The starting design was an antibody Fv, a paired heavy chain (HC) and light chain (LC), set against an HTH cro/C1-type domain-containing protein from Oscillospiraceae, or possibly one domain of it.

Target sequence: MKKEIRIPAYKRIWCKIRYYQQLNDITNETLAKYLNISVRTLSTYDKDAKNLTLGSIDGFLYNTGLSLEQLNTL

Starting design: VH: QVQLQQSGAELMKPGASVKISCKATGYKIASGGMAWVKQRPGHGLEWIGEIQPKKGTTNYNEKFKGKATFTADTSSNTAYMQLSSLTSEDSAVYYCARKLTVTRGFLYWGQGTTLTVSS VL: DIQMTQTTSSLSASLGDRVTISCRASQDIGNYLNWYQQKPDGTVKLLIYYTNLLHSGVPSRFSGSGSGTDYSLTISNLEQEDIATYFCQQGLEYPFTFGGGTKLEIK

This is the structural model for those sequences.
Amino acid sequence: MKKEIRIPAYKRIWCKIRYYQQLNDITNETLAKYLNISVRTLSTYDKDAKNLTLGSIDGFLYNTGLSLEQLNTL
Amino acid sequence: QVQLQQSGAELMKPGASVKISCKATGYKIASGGMAWVKQRPGHGLEWIGEIQPKKGTTNYNEKFKGKATFTADTSSNTAYMQLSSLTSEDSAVYYCARKLTVTRGFLYWGQGTTLTVSS
Amino acid sequence: DIQMTQTTSSLSASLGDRVTISCRASQDIGNYLNWYQQKPDGTVKLLIYYTNLLHSGVPSRFSGSGSGTDYSLTISNLEQEDIATYFCQQGLEYPFTFGGGTKLEIK
Repeated sequence: MKKEIRIPAYKRIWCKIRYYQQLNDITNETLAKYLNISVRTLSTYDKDAKNLTLGSIDGFLYNTGLSLEQLNTL
Repeated sequence: QVQLQQSGAELMKPGASVKISCKATGYKIASGGMAWVKQRPGHGLEWIGEIQPKKGTTNYNEKFKGKATFTADTSSNTAYMQLSSLTSEDSAVYYCARKLTVTRGFLYWGQGTTLTVSS
Repeated sequence: DIQMTQTTSSLSASLGDRVTISCRASQDIGNYLNWYQQKPDGTVKLLIYYTNLLHSGVPSRFSGSGSGTDYSLTISNLEQEDIATYFCQQGLEYPFTFGGGTKLEIK
């Protein structure tokens, strides 16, 4: 059983959002628009995504057409 | 589908230079970083470095500074690595690979280019 | 530089077995650990990124685990196509480094 560090949920989600972006050739400008954040905030979340909001995630899902379940199974 | 098609095998003499190409199809190389990896028996896999084709910025593993030079041509969607002053230690298979943005892994790999340097 | 160690260089198992391949980092790499499969023909593909996130199209019998300095790739229900060499790689800091590889053979 794992007993020290787990991957935080926000890091897992951020990794999957960036992975999806790369699979679908989405520009940083478009991704930032989907998330309703600045392009600079993408770089911030690459380092530490703890402030990624459910509102930003909802915007991403709305604009991509993914369900929350689909994002989680990426 | 994404493919990274590398140039063919090279047979070179010591002291020469060689340029290996990596042509991408299915995505634009300007969208992210391209890495180069060396594979020799007994030495495993070594990250040589990477280029960000849009900006032209490079980051080299210190072991390969002066040996490898990266360029990219976004109009032909092709990345290049030049190896100079070849020695037998440069004999290896070389891969190009598209980087993952956050986790800095290697998402798609080229088929590899075998370089043989012999006297 | 962060050294990545795969102490098992070669591993032999039977079809249907479950195997675990270990990878150790010389320092905490914060789950920035990726796994690759290299087939005998030299073809390399990503299996798992960021410790346990499965790359698209990779069968679910592949899984990753670990944290800190100790990481594992588990392959359940081995199939003939799993004959390959498996490499771990840390993505925390430059220069990125790989384990020495674990060659998997099936009897």

Every structure and binding change described here was predicted by computation, and none was observed experimentally. Numbering runs sequentially along each chain rather than by an antibody convention, and residues without an HC or LC label belong to the target.

CDR-H3 lay against the target's helices. HC R98, HC K99 and HC T101 hydrogen-bonded to Q22, HC T101 and HC V102 rested on R18, and HC T103 met C15. LC Y50 covered I7, K11 and C15, with LC N31 against I7 and LC Y32 hydrogen-bonded to K11. Farther along, LC L53 touched K16, while LC Y49, LC H55 and LC S56 gathered around Y19. Each mutant was made from, and compared with, the incumbent, meaning the best design so far.

## Mutant 1: HC S31Y and HC T101I

This pair was computed to be favorable and became the incumbent. In CDR-H1, serine had only grazed D25, whereas tyrosine lay against D25 and T27. In CDR-H3, isoleucine traded threonine's side-chain hydrogen bond to Q22 for packing, while keeping the backbone bond and the R18 contact. Broader surface contact probably helped, though the two substitutions cannot be credited separately.

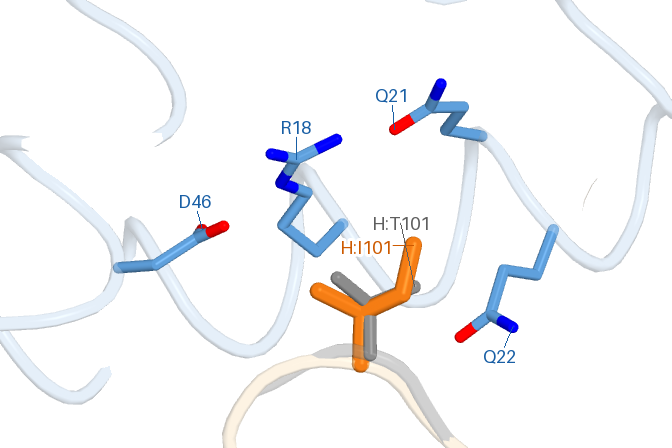
HC T101I beside R18, Q21, Q22 and D46, with the old side chain in gray, the new one in orange and target residues in blue. The close-ups each come from a single predicted structure, whose polar contacts are dashed; a bond that most other predictions lack is treated as absent in the text.

## Mutant 2: LC N31K and LC Y50R

The result was a large predicted loss. These CDR-L1 and CDR-L2 positions had both touched I7, and the mutant could not be placed reliably on the target. Added positive charge plausibly suited neither that hydrophobic residue nor nearby K11 and R12.

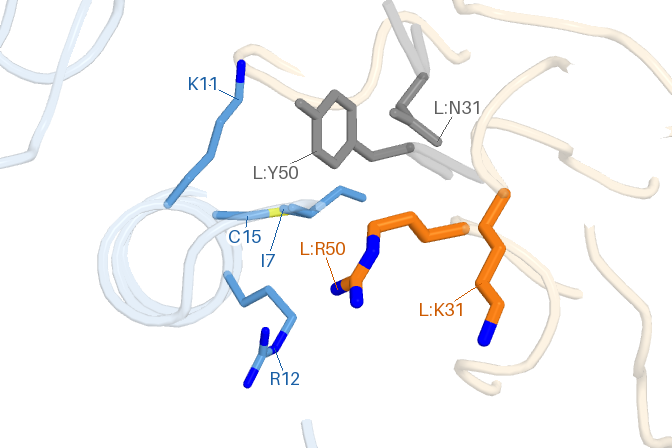
LC Y50R and LC N31K with I7, K11, R12 and C15.

## Mutant 3: HC K99V and HC I101G

Together these were computed to be strongly unfavorable. Both CDR-H3 positions kept their backbone bonds to Q22, but glycine had no side chain to lay on R18 and Q22. HC V102 also left D46, although HC L100 reached Y19. Lost packing and a more flexible loop are likely causes, with valine's part unresolved.

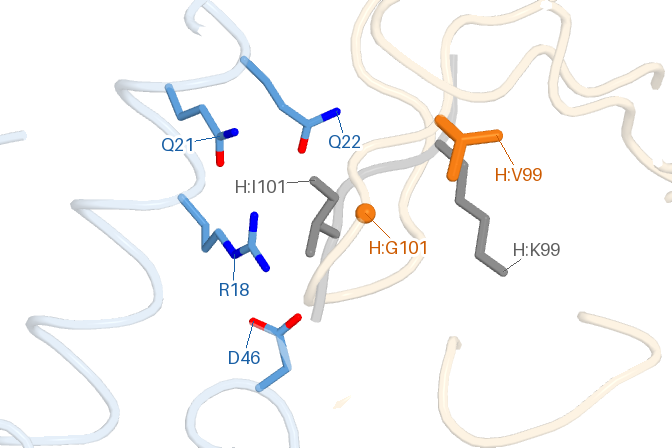
HC I101G and HC K99V with R18, Q21, Q22 and D46.

## Mutant 4: HC Y31D and LC N52R

A predicted loss followed these substitutions. Aspartate gave up tyrosine's packing and put a negative charge near D25. In CDR-L2, where asparagine had brushed I7, arginine put a positive charge near R12. Either repulsion could have outweighed a new contact between HC L107 and Q22.

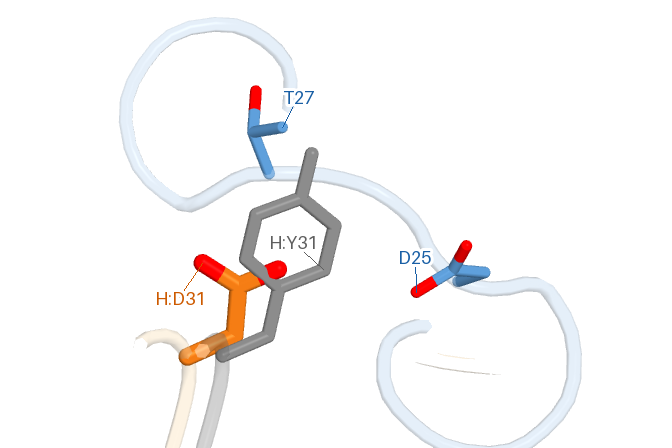
HC Y31D with D25 and T27.

## Mutant 5: LC L54V

This substitution was computed to be neutral, and the incumbent stayed. The CDR-L2 leucine had only skimmed Y19 and L74, and valine still skimmed Y19. So marginal a side chain apparently had little to lose by shrinking.

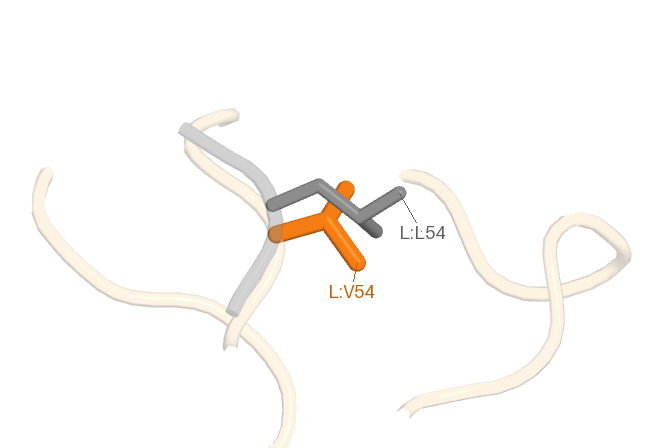
LC L54V, with no target residue near enough to draw.

## Mutant 6: LC Y32T and LC Y50E

The combination brought a large predicted loss. Threonine in CDR-L1 lost tyrosine's hydrogen bond to K11. Glutamate formed a salt bridge with K11 and still touched I7, but no longer packed against K11 or C15, and LC L53 slipped off K16. An exposed salt bridge competes with water, so it may have been poor compensation.

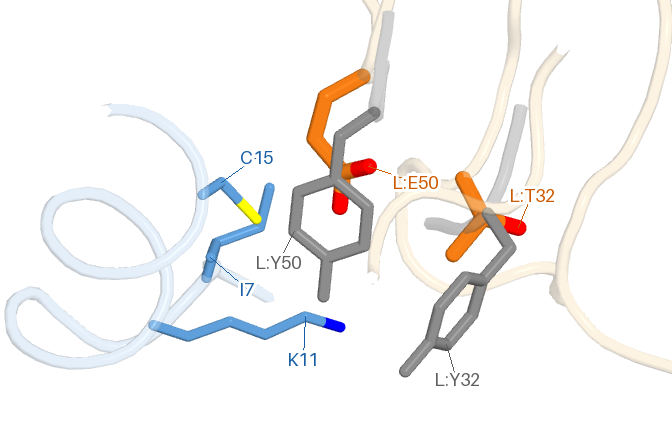
LC Y50E and LC Y32T with I7, K11 and C15.

## Mutant 7: LC N31Y

On its own, this substitution gave a predicted gain and a new incumbent. Asparagine had met only I7. Tyrosine spanned I5 and I7 and hydrogen-bonded to the backbone of R6. This target loop seems well matched to a ring that covers hydrophobic side chains while offering a hydroxyl to the exposed main chain.

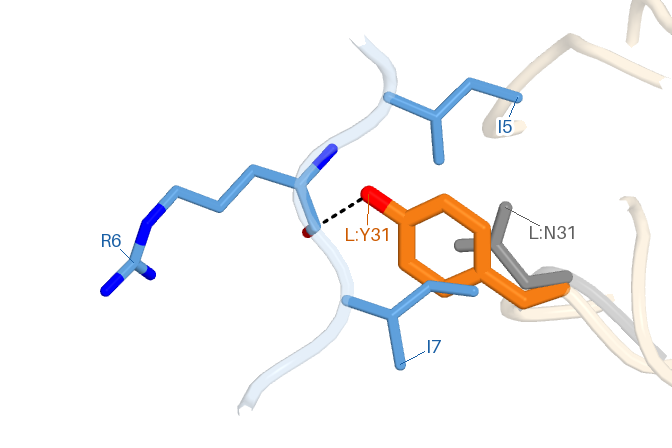
LC N31Y with I5, R6 and I7.

## Mutant 8: HC I101E and LC Y50Q

These substitutions were computed to be strongly unfavorable. Glutamate kept the backbone bond to Q22 but lost the packing on R18 and Q22, and formed no salt bridge with R18. Glutamine held C15 but released I7 and K11. HC R98 gained a salt bridge with D25, evidently too little to offset the lost nonpolar contact.

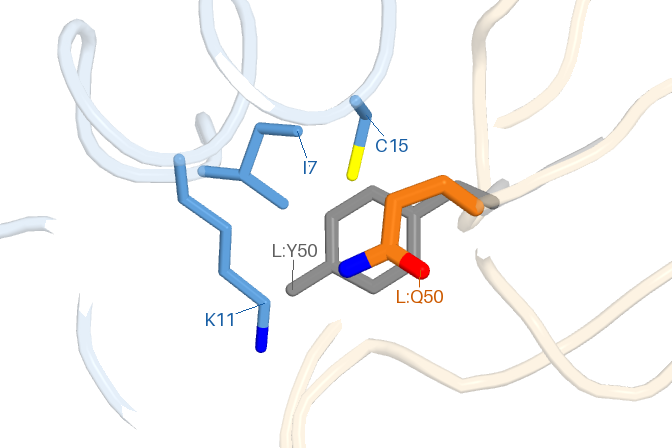
LC Y50Q with I7, K11 and C15.

## Mutant 9: HC L100E

This single change produced a large predicted loss. The CDR-H3 leucine had lain at the fringe of Y19 and Q22. Glutamate packed against K16 and formed a salt bridge with it, but the antibody now sat in a different pose. The charge may have been hard to accommodate in the original arrangement.

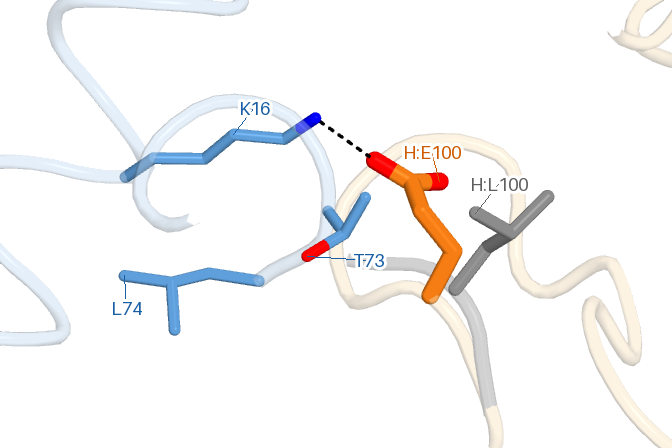
HC L100E with K16, T73 and L74, the old binder overlaid on the new pose.

## Mutant 10: HC L107A

The substitution was computed to be highly unfavorable. Leucine, late in CDR-H3, had rested on L23, and alanine made no lasting contact with the target. New contacts elsewhere, including HC R98 with D25 and HC L100 with Y19, did not compensate. The leucine pairing probably mattered, although HC L107 may also have supported its own loop.

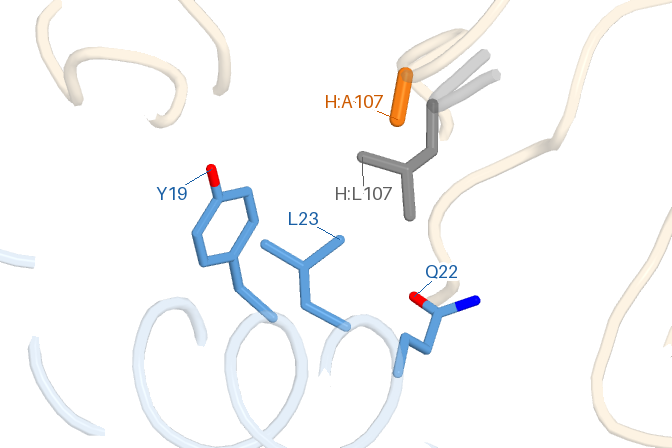
HC L107A with Y19, Q22 and L23.

## Mutant 11: HC Y31F and LC Y31N

Here the outcome was a predicted loss. Phenylalanine kept T27 but not D25, asparagine surrendered I5 and the bond to R6, and HC L107 came off L23. Because the LC substitution reversed mutant 7, it could explain the loss alone, leaving the value of the HC tyrosine's hydroxyl uncertain.

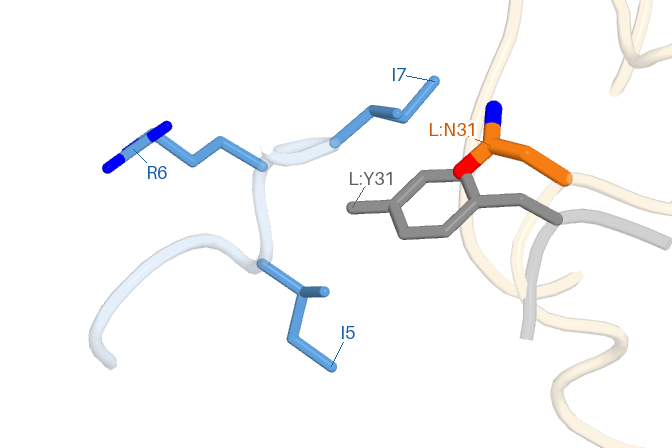
LC Y31N with I5, R6 and I7.

## Mutant 12: HC I101N and HC L107V

A large predicted loss came with this pair. Asparagine retained only the backbone bond to Q22, and valine, like alanine before it, failed to hold L23. HC L100 moved onto Q22 and L23, but HC K99 lost its bond to Q22. Both substituted positions appeared to need more nonpolar reach.

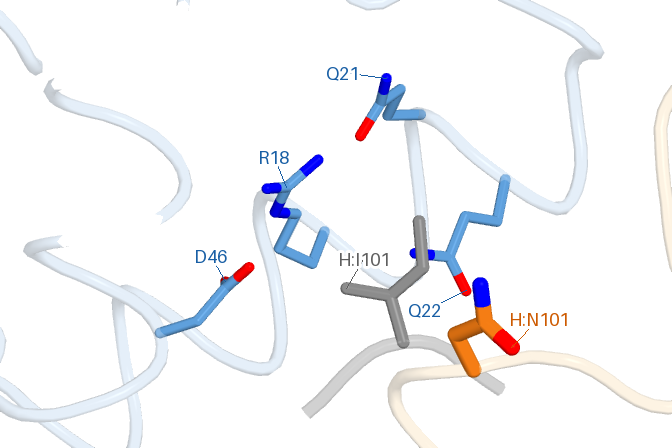
HC I101N with R18, Q21, Q22 and D46.

## Mutant 13: HC K99R and LC Y50R

This mutant was computed to be strongly unfavorable. No dependable pose emerged, so the fate of the former contacts with Q22, I7, K11 and C15 could not be read. LC Y50R was shared with mutant 2, which makes arginine beside K11 and R12 the main suspect, though it was never tested alone.

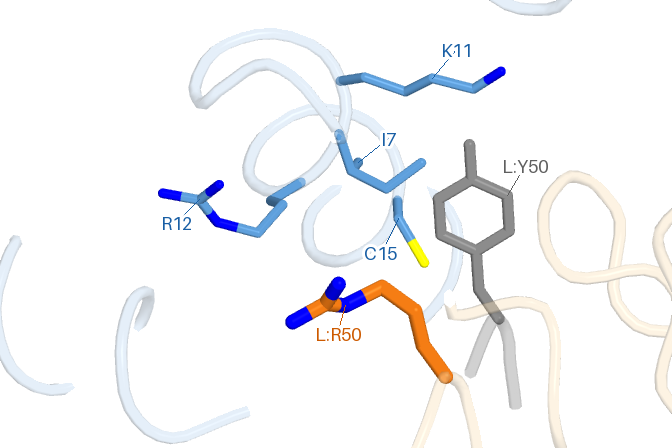
LC Y50R with I7, K11, R12 and C15.

## Mutant 14: HC T103I and LC Y32F

The two substitutions amounted to a large predicted loss. Isoleucine in CDR-H3 touched C15 just as threonine had. Phenylalanine, lacking a hydroxyl, lost the hydrogen bond to K11, and HC Y31 also left D25. As in mutant 6, the missing bond may have mattered, but a cost from the bulkier isoleucine cannot be excluded.

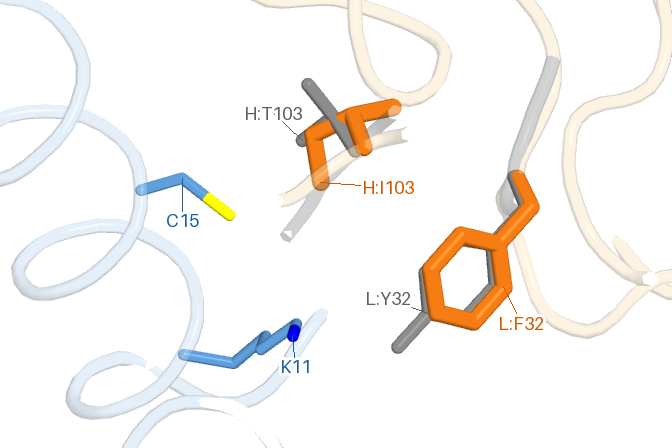
HC T103I and LC Y32F with K11 and C15.

## Mutant 15: HC K99I and LC F96L

This pair was computed to be favorable and replaced the incumbent. Isoleucine kept lysine's backbone bond to Q22, and neither phenylalanine nor leucine at the CDR-L3 position held any contact with the target. The contacts therefore do not explain the gain, which might have arisen within the antibody itself.

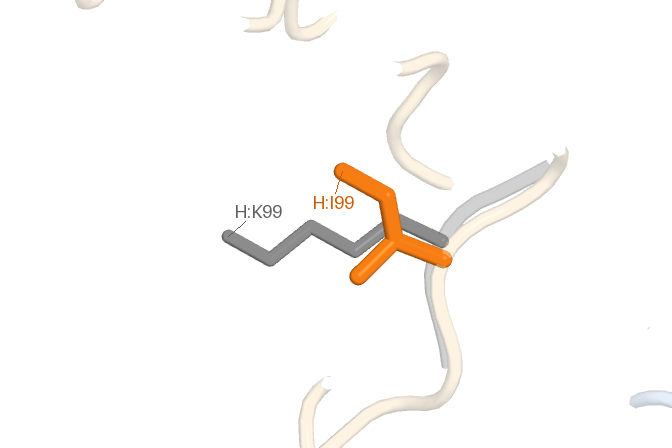
HC K99I, with no target residue within drawing range.

## Mutant 16: LC Y50L and LC N52I

A predicted gain made this mutant the incumbent. Leucine preserved tyrosine's contacts with I7, K11 and C15 and added R12. Isoleucine packed on I5, I7 and R12, where asparagine had made only glancing contact, and HC V102 gained C15. Lysine and arginine have long hydrocarbon stems, so this basic patch could plausibly welcome aliphatic partners. The gain belonged to the pair.

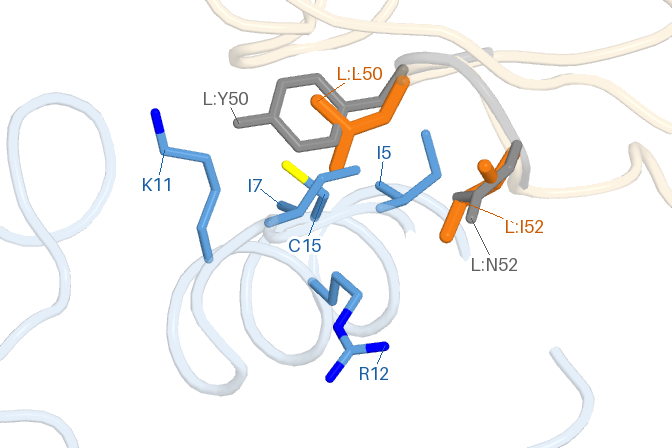
LC Y50L and LC N52I with I5, I7, K11, R12 and C15.

## Mutant 17: HC Y108I

Predicted binding was essentially unchanged, and the incumbent was retained. The CDR-H3 tyrosine had just brushed L23, while isoleucine made no sustained contact. HC T103 also came away from C15, at no evident cost.

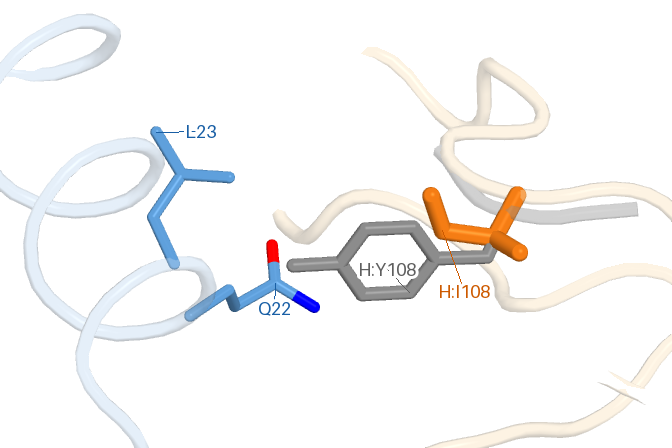
HC Y108I with Q22 and L23.

## What the predictions favor

The best design overall was mutant 16, with a confidently modelled interface and a large predicted gain over the start. It carried HC S31Y, HC K99I and HC T101I, together with LC N31Y, LC Y50L, LC N52I and LC F96L.

Final design: VH: QVQLQQSGAELMKPGASVKISCKATGYKIAYGGMAWVKQRPGHGLEWIGEIQPKKGTTNYNEKFKGKATFTADTSSNTAYMQLSSLTSEDSAVYYCARILIVTRGFLYWGQGTTLTVSS VL: DIQMTQTTSSLSASLGDRVTISCRASQDIGYYLNWYQQKPDGTVKLLIYLTILLHSGVPSRFSGSGSGTDYSLTISNLEQEDIATYFCQQGLEYPLTFGGGTKLEIK

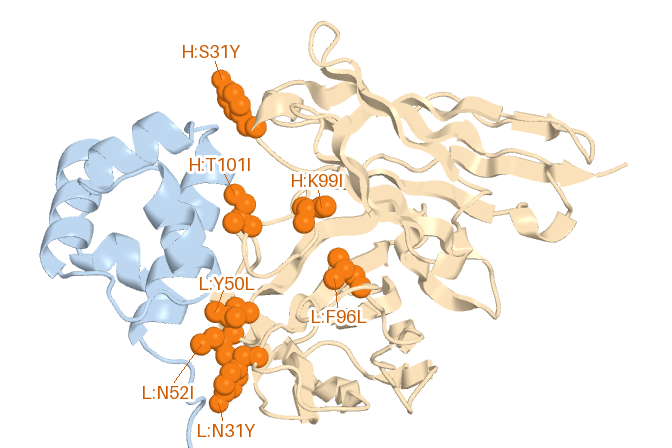
The final complex, with the target in pale blue, the binder in pale orange and side chains that differ from the start as orange spheres.

On the LC side, the predictions favored nonpolar cover for I5, I7, C15 and the stems of K11 and R12. LC L50 and LC I52 supplied it, and LC Y31 added both a ring and a hydrogen bond to the R6 backbone. Tyrosine also seemed worth keeping at LC 32, although its replacements were never tested alone and its bond to K11 was not among the final contacts. LC Y49, LC H55 and LC S56 held Y19 but were never varied.

On the HC side, they favored isoleucine at HC 101 against R18 and Q22, a full-length leucine at HC 107 against L23, and tyrosine at HC 31 over D25 and T27. HC R98 and the backbones of HC I99 and HC I101 anchored Q22. The marginal positions LC 54 and HC 108 each tolerated a change.

The predictions argued against placing like charges near K11, R12 or D25, shortening the hydrophobic side chains that packed in CDR-H3, and exchanging packing for a salt bridge. Despite its many charged residues, this target was modelled to prefer close nonpolar contact supported by well-placed hydrogen bonds.